# Side-chain changes in a minibinder against Sphingopyxis Ivy

The starting design is a helical minibinder of 84 residues that rests its first and fourth helices against the inhibitor of vertebrate lysozyme (Ivy) from Sphingopyxis. All structures and effects on binding described here come from computer prediction, not from laboratory measurement.

Target sequence: MTHRRLFTLAALTTLTLAACGDGRRRADASETPAAKSKAAAPSSAPQADTGLQAYVDHFPFDVVNGVAWNDHPAVKAGLAKTVTNAEIRRTIETLAGPSAPIERHEGKLMSWACEAHNCGPHQWSVLIDPSNGATDVCYYNESVNGSRAHWFFAAGTEQWRDGNCQFGED

Starting binder: MEEALNYLEYVAYKLETYGSDYPEDADMIKSFLENYDKYVSIIKSGNADLIAEIAEALRGSAKPERLQKMLGRLVAYLEKLAAQ

Computed backbone of the complex, before any changes:
């Protein structure tokens, strides 16, 4: 419990700043609408927010603000980054079957779904941090891994844990 | 229709697997699971009157604080399907 593991700091960036900036850059760059399009830039608040909280209490197939959960860019990006196995990722993205309402779980949003007519043996959960899109995935296929779930974590690590992927309060 | 069938199977899975966590609803759970195939057939038939009867049968069947959220969503989808 008191075991804090501090990994080594390896932060040596030799940044050769091209701060050989010249006043020429300032004058020429301002002729392009870059500074003016900055005022038209998207609002900064959504940049740190995926918008995924709008899906709470909806099923993954419900269309919320024009997009279903599985089609949402943040969900697709999280799955692409986190699930290194292409077949597992495709199953999670495309299999239309029974699912639970999306709910909050320990600060993340959690979706759970299963293969139709095979919910116990073949099921998965996707857990996404709505503030930044960090995605963890639990995948359970009894015919492949027995009673152990295959976890893919946002950090790029994988684990096999006893049990399935059903964690929801519903 | 497919949304309703998916919700129905989800509800059946939860009640079959975790129904012992709701002992006060045991009779409702047993009835639901015994009628599951009939519900599937009726929903697939598209018969609005029969679908509405399923929704009505389920609407008052569970205690609010335990299963209300899950069954309430199912009832809402059935009512939407029955109303076109």
């Amino acid at each position: 419990m008191t075991h804090r593991r501090l990994f080594t700091l390896a932060a040596l960036t030799t940044l050769t700043l091209a701060a050989c900036g010249d006043g020429r850059r300032r004058a020429d760059a301002s002729e392009t609408p870059a500074a003016k399009s900055k005022a038209a830039a998207p609002s900064s608040a959504p940049q740190a927010d995926t918008g995924l909280q709008a899906y709470v209490d909806h099923f993954p197939f419900d269309v919320v603000n024009g997009v279903a959960w599985n089609d949402h860019p943040a969900v697709k990006a999280g799955l692409a980054k986190t699930v290194t196995n292409a077949e597992i990722r495709r199953t999670i993205e495309t299999l239309a079957g029974p699912s639970a309402p999306i709910e909050r779980h320990e600060g993340k949003l959690m979706s759970w779904a299963c293969e139709a007519h095979n919910c116990g043996p073949h099921q998965w959960s996707v857990l996404i941090d709505p503030s930044n899109g960090a995605t963890d995935v639990c995948y359970y296929n009894e015919s492949v891994n027995g009673s152990r779930a295959h976890w893919f974590f946002a950090a790029g690590t994988e684990q096999w844990r006893d049990g399935n992927c059903q964690f929801g309060e519903d | 229709m497919e949304e309703a069938l998916n919700y129905l199977e989800y509800v059946a899975y939860k009640l079959e697997t975790y129904g012992s966590d709701y002992p006060e609803d045991a009779d409702m759970i047993k009835s639901f699971l015994e009628n599951y195939d009939k519900y599937v057939s009726i929903i697939k038939s598209g018969n609005a009157d029969l679908i509405a009867e399923i929704a009505e049968a389920l609407r008052g069947s569970a205690k609010p604080e335990r299963l209300q959220k899950m069954l309430g969503r199912l009832v809402a989808y059935l009512e939407k399907l029955a109303a076109q």

On helix 1, the binder's N6, E9 and Y10 lie along the target loop from G97 to P101, and E9 also hydrogen-bonds to the backbone of target H117. Binder Y10 and Y13 meet the target's strand residue W112, with Y13 hydrogen-bonding to target Q123. Binder Y7 touches target F59, while K14 and Y18 reach the target's C-terminal tail. On helix 4, binder K69 and R73 form salt bridges with target D57, and R73 and Y77 lean against target F59.

Each candidate is built on the best design so far, called the reference, and compared with it.

(1) K14M, in helix 1, is disfavored by the calculation, so the starting design remains the reference. The lysine lies against target D170 and hydrogen-bonds to its backbone. Methionine has neither the charge nor the donor group, which may explain the result, but the candidate cannot be placed reliably enough to read its contacts.

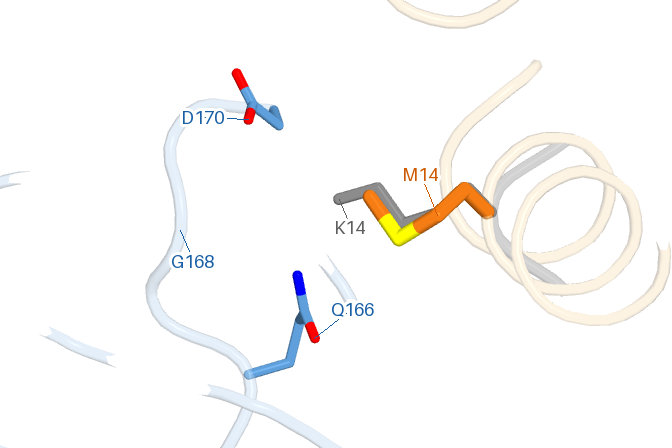
K14M laid onto the earlier pose, with the old side chain in gray, the new one in orange and target Q166, G168 and D170 in blue. Here and below, any dashes link polar atoms that lie close in one sampled model; some don't hold up in repeat predictions, and the text doesn't count them.

(2) With Y18Q, one turn further along, the modelled interface improves, and this candidate becomes the reference. The tyrosine rests on target Q166, whereas the glutamine only grazes target D170 in a shifted pose. With so little new contact, the gain may come from removing a bulky ring beside the tail.

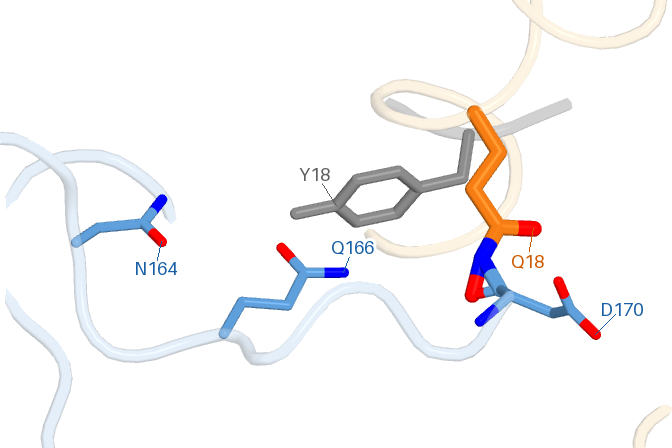
Y18Q beside target N164, Q166 and D170.

(3) Q18R is predicted to be neutral, and glutamine stays. The binder shifts, and the arginine finds no lasting partner despite the acidic residues in the target's tail. The faint touch it gives up on target D170 seems to be worth little.

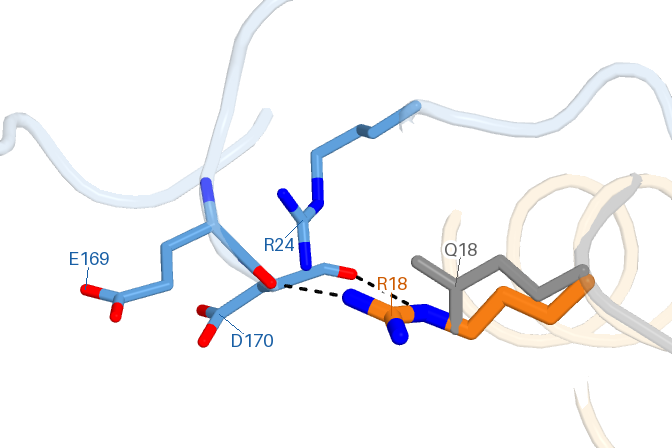
Q18R with target R24, E169 and D170, the old binder laid onto the new pose.

(4) D21K+R73F is favored by the calculation, and both changes carry forward. In a binder loop, D21 has no stable contact, while K21 brushes target E169 and D170, a better charge match for that acidic tail. On helix 4, F73 gives up the arginine's salt bridge to target D57 but lies against D57, F59 and P101, a largely nonpolar patch that plausibly suits a ring. Either change, or both, could be responsible.

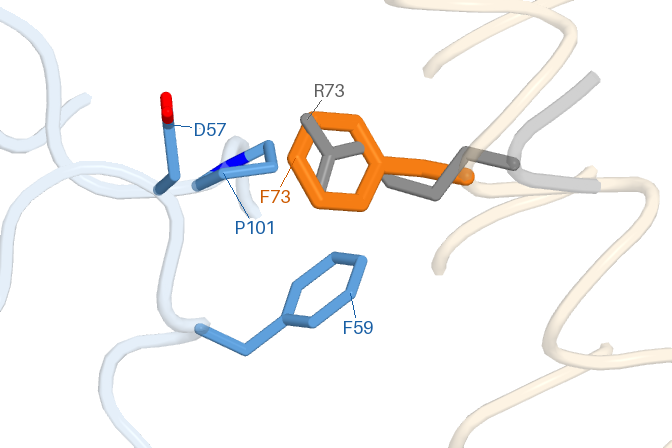
R73F among target D57, F59 and P101.

(5) Q18I leaves the prediction about where it was and is not kept. A light touch on target Q166 disappears, the pose moves, and binder Y13 gains a hydrogen bond to target N164. At this stage, position 18 does not appear to need a polar group.

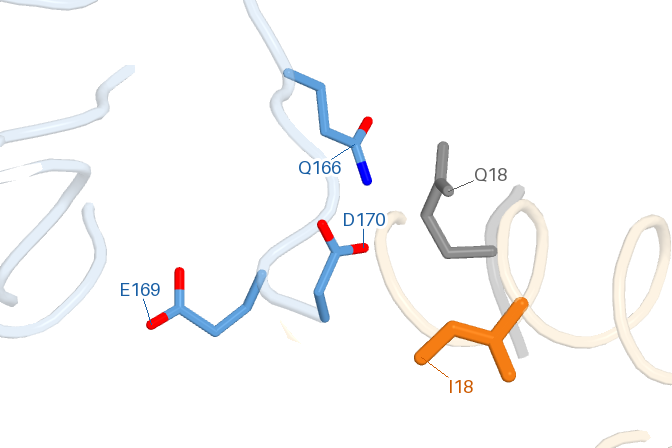
Q18I near target Q166, E169 and D170.

(6) Y77V, on helix 4, is predicted to be beneficial and joins the reference. The tyrosine spans target F59 and F61, while the valine touches only F59. A compact hydrophobic group may fit more comfortably here, though the contacts alone do not explain the gain.

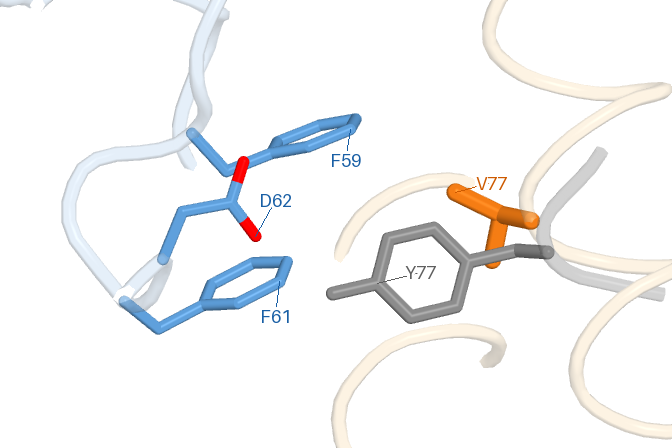
Y77V with target F59, F61 and D62.

(7) With E3D+E9A, the modelled interface deteriorates sharply, and neither change is kept. Binder position 3 stays against target F61 as the pose shifts. Binder E9, however, contacts target P98, A116 and C119 and hydrogen-bonds to both the backbone and side chain of H117, and alanine retains only P98. Losing that polar anchor is the likelier cause, although the pair does not isolate it.

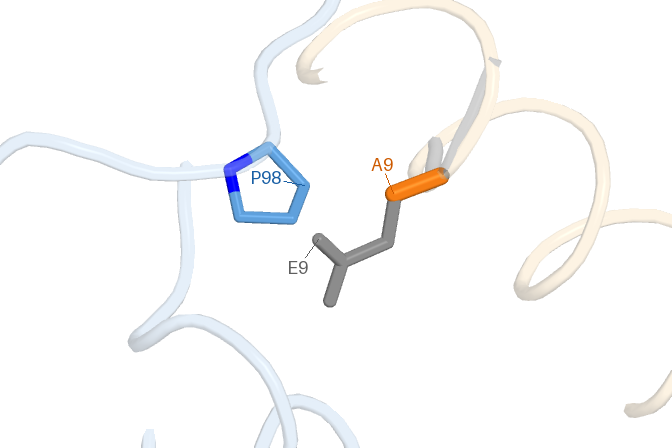
E9A beside target P98, the old binder laid onto the new pose.

(8) N6Y+Y13V is strongly disfavored, and the reference stands. Binder Y6 keeps the asparagine's contacts with target G97 and P98 and adds A96. Binder Y13 fits against target W112, C119, G120 and Q166 and hydrogen-bonds to Q123 and Q166, whereas valine, short and without a hydroxyl, reaches only C119. The pose moves, and the hydrogen bonds from binder E9 to target H117 and from binder T17 to target Q166 are lost. Y13V looks like the main cost, but N6Y may contribute.

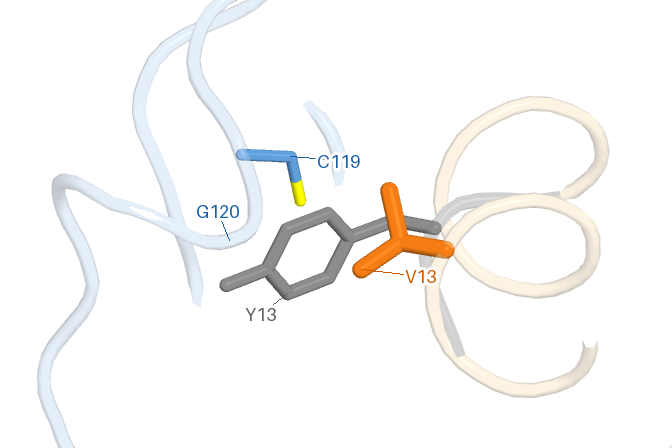
Y13V with target C119 and G120, the old binder laid onto the new pose.

(9) Y10Q+Y22F is predicted to be highly deleterious and is dropped. In the reference, binder Y10 covers target S99, A100 and W112, and the binder's loop residue Y22 hydrogen-bonds to target E169. The changes remove the ring from the first and the hydroxyl from the second. No reliable pose emerges, and the two effects cannot be separated.

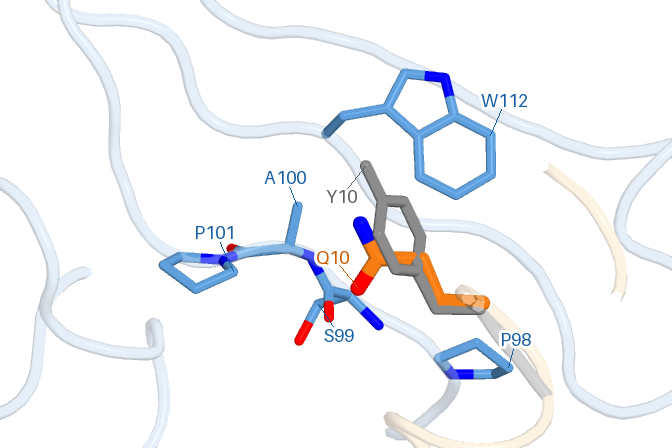
Y10Q laid onto the earlier pose, with target P98 through P101 and W112.

(10) E3F+N6H comes out about even in the calculation, so the reference is unchanged. The binder shifts, and its position 3 trades target F61 for F59. Binder H6 adds target A96 to the existing G97 and P98 contacts, while binder E9 loses a hydrogen bond to target H117. These gains and losses may cancel.

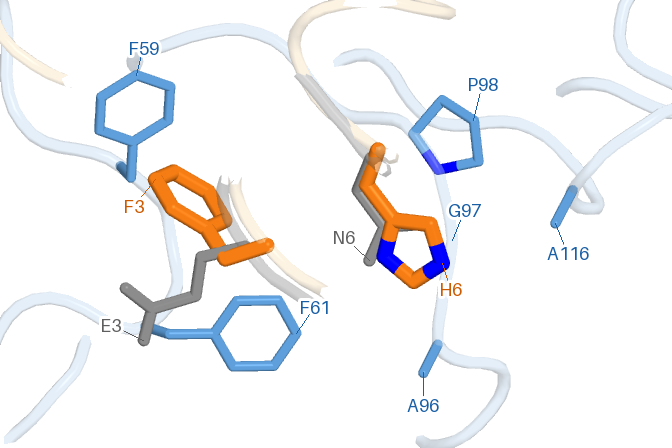
E3F+N6H with target F59, F61, A96, G97 and P98.

(11) E3W makes no appreciable difference to predicted binding and is set aside. Tryptophan sits against target F61 just as glutamate does, so a large aromatic surface seems to offer no advantage at this end of helix 1.

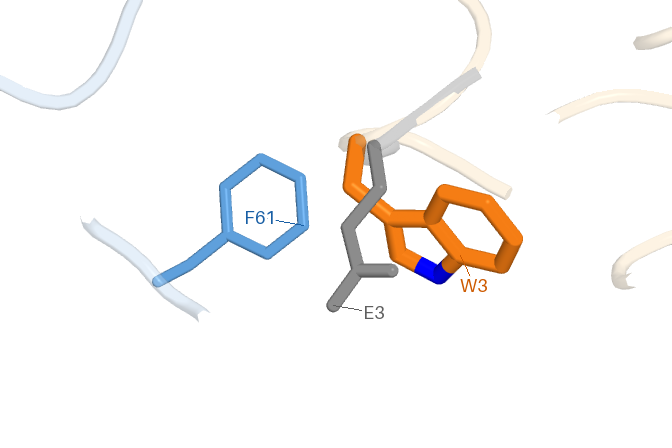
E3W next to target F61, the old binder laid onto the new pose.

(12) Q18E is neither favored nor disfavored, and glutamine remains. Where glutamine only skims target Q166 and E169, glutamate settles against Q166 and hydrogen-bonds to it in an altered pose. The cost of bringing a negative charge near the acidic tail may offset that bond.

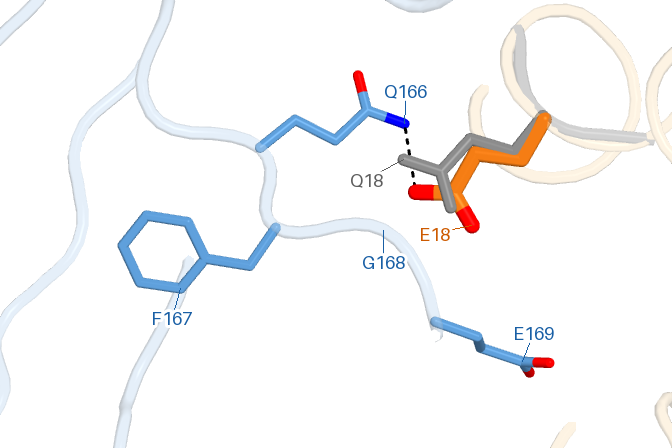
Q18E along target Q166 through E169, the old binder laid onto the new pose.

(13) P64S improves the modelled interface and enters the reference. The proline, in the loop before helix 4, makes no persistent contact, whereas serine hydrogen-bonds to target D170. As the binder resettles, its Y13 gains a hydrogen bond to target N164, and its K14 bonds to target Q166 and the backbone of F167. The benefit may come from the new bond, a more flexible loop or the wider engagement of the tail.

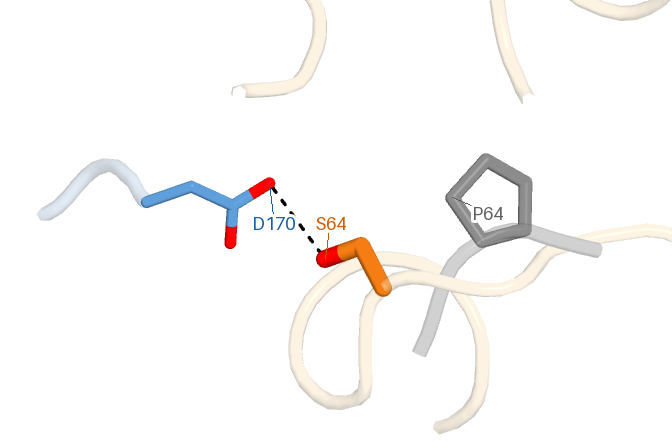
P64S beside target D170, the old binder laid onto the new pose.

(14) Q18R, now in the S64 background, is predicted to be neutral and is not adopted. Here binder Q18 lies against target Q166 and E169 and hydrogen-bonds to Q166 and the backbone of F167. Arginine keeps only the packing on Q166, the pose shifts, and binder Y13 loses its bond to target N164. These particular hydrogen bonds therefore appear dispensable.

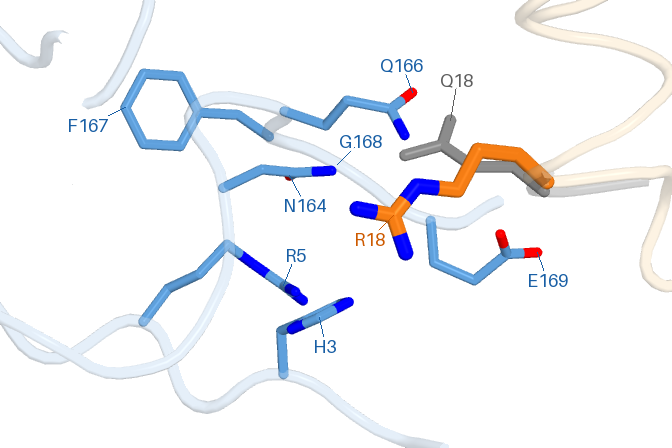
Q18R with target N164 and Q166 through E169, along with target H3 and R5.

(15) F73L is disfavored by the calculation, so phenylalanine stays. The ring spans target D57, F59 and P101, but leucine reaches only P101 as the binder moves. This single change suggests that hydrophobicity alone is not enough and that the patch prefers a broad, flat side chain.

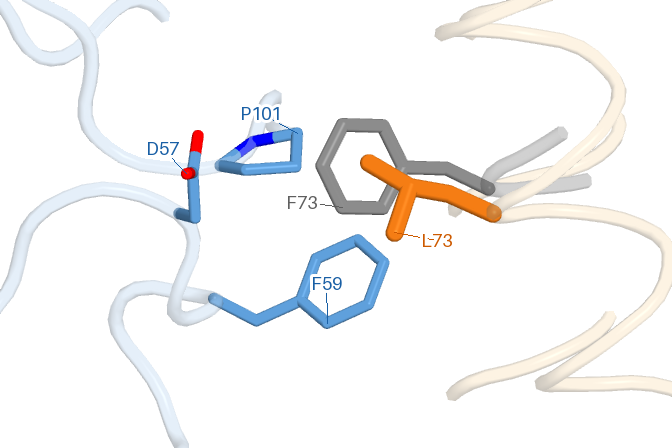
F73L among target D57, F59 and P101.

(16) With E3M+Y36M, predicted binding holds steady, and the reference is retained. Binder M3 keeps the contact with target F61. On helix 2, binder Y36 touches target L6 and F7, while M36 has no consistent partner. The shifted pose adds a salt bridge from binder R66 to target E103, so the lost packing may be either unimportant or compensated.

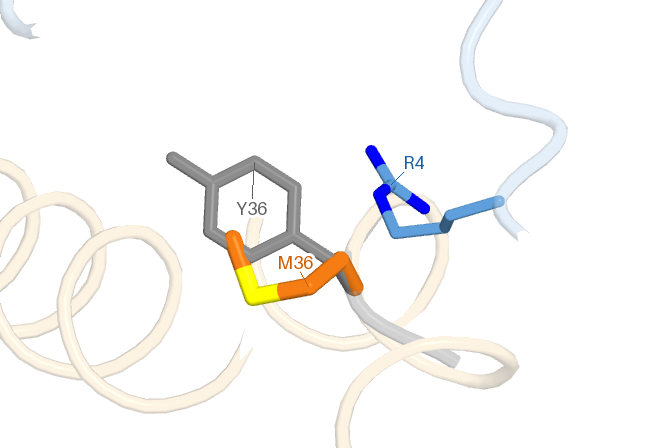
Y36M near target R4, the old binder laid onto the new pose.

The best design overall is candidate 13, which carries Y18Q+D21K+P64S+R73F+Y77V. The calculation favors it over the start by a wide margin, and its interface is predicted with confidence.

Final binder: MEEALNYLEYVAYKLETQGSKYPEDADMIKSFLENYDKYVSIIKSGNADLIAEIAEALRGSAKSERLQKMLGFLVAVLEKLAAQ

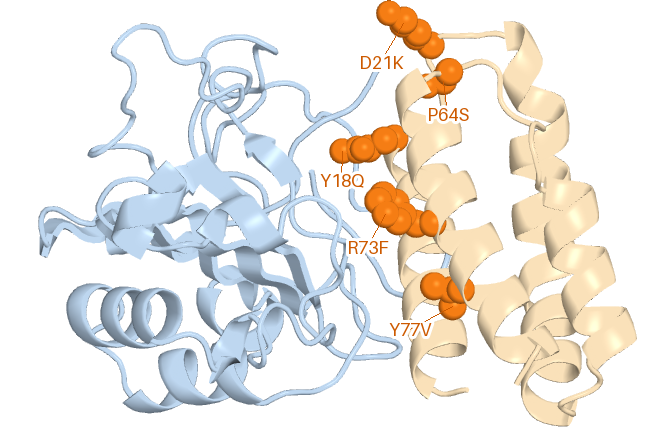
The final complex, with the target in pale blue, the binder in pale orange and the side chains that differ from the start as orange spheres.

Against this target, the predictions favor a binder anchored by the middle of helix 1. That means a glutamate at position 9 to hydrogen-bond with target H117, and tyrosines at 10 and 13 against target W112, the latter also bonding to Q123 and Q166. Their importance is inferred from contacts and paired changes. On helix 4, the preferred side chains are an aromatic ring at 73, across target F59 and P101, and a compact valine at 77.

Around the target's acidic tail, the favored design offers positive or polar groups: lysine at 14, serine at 64 and lysine at 21, though the last is never tested alone. Binder position 3 accepts varied side chains, and position 18 does about equally well with glutamine, arginine, isoleucine or glutamate. The predictions argue against tyrosine at 18 or 77, methionine at 14 and leucine at 73, and most strongly against combinations that cut back E9, Y10 or Y13.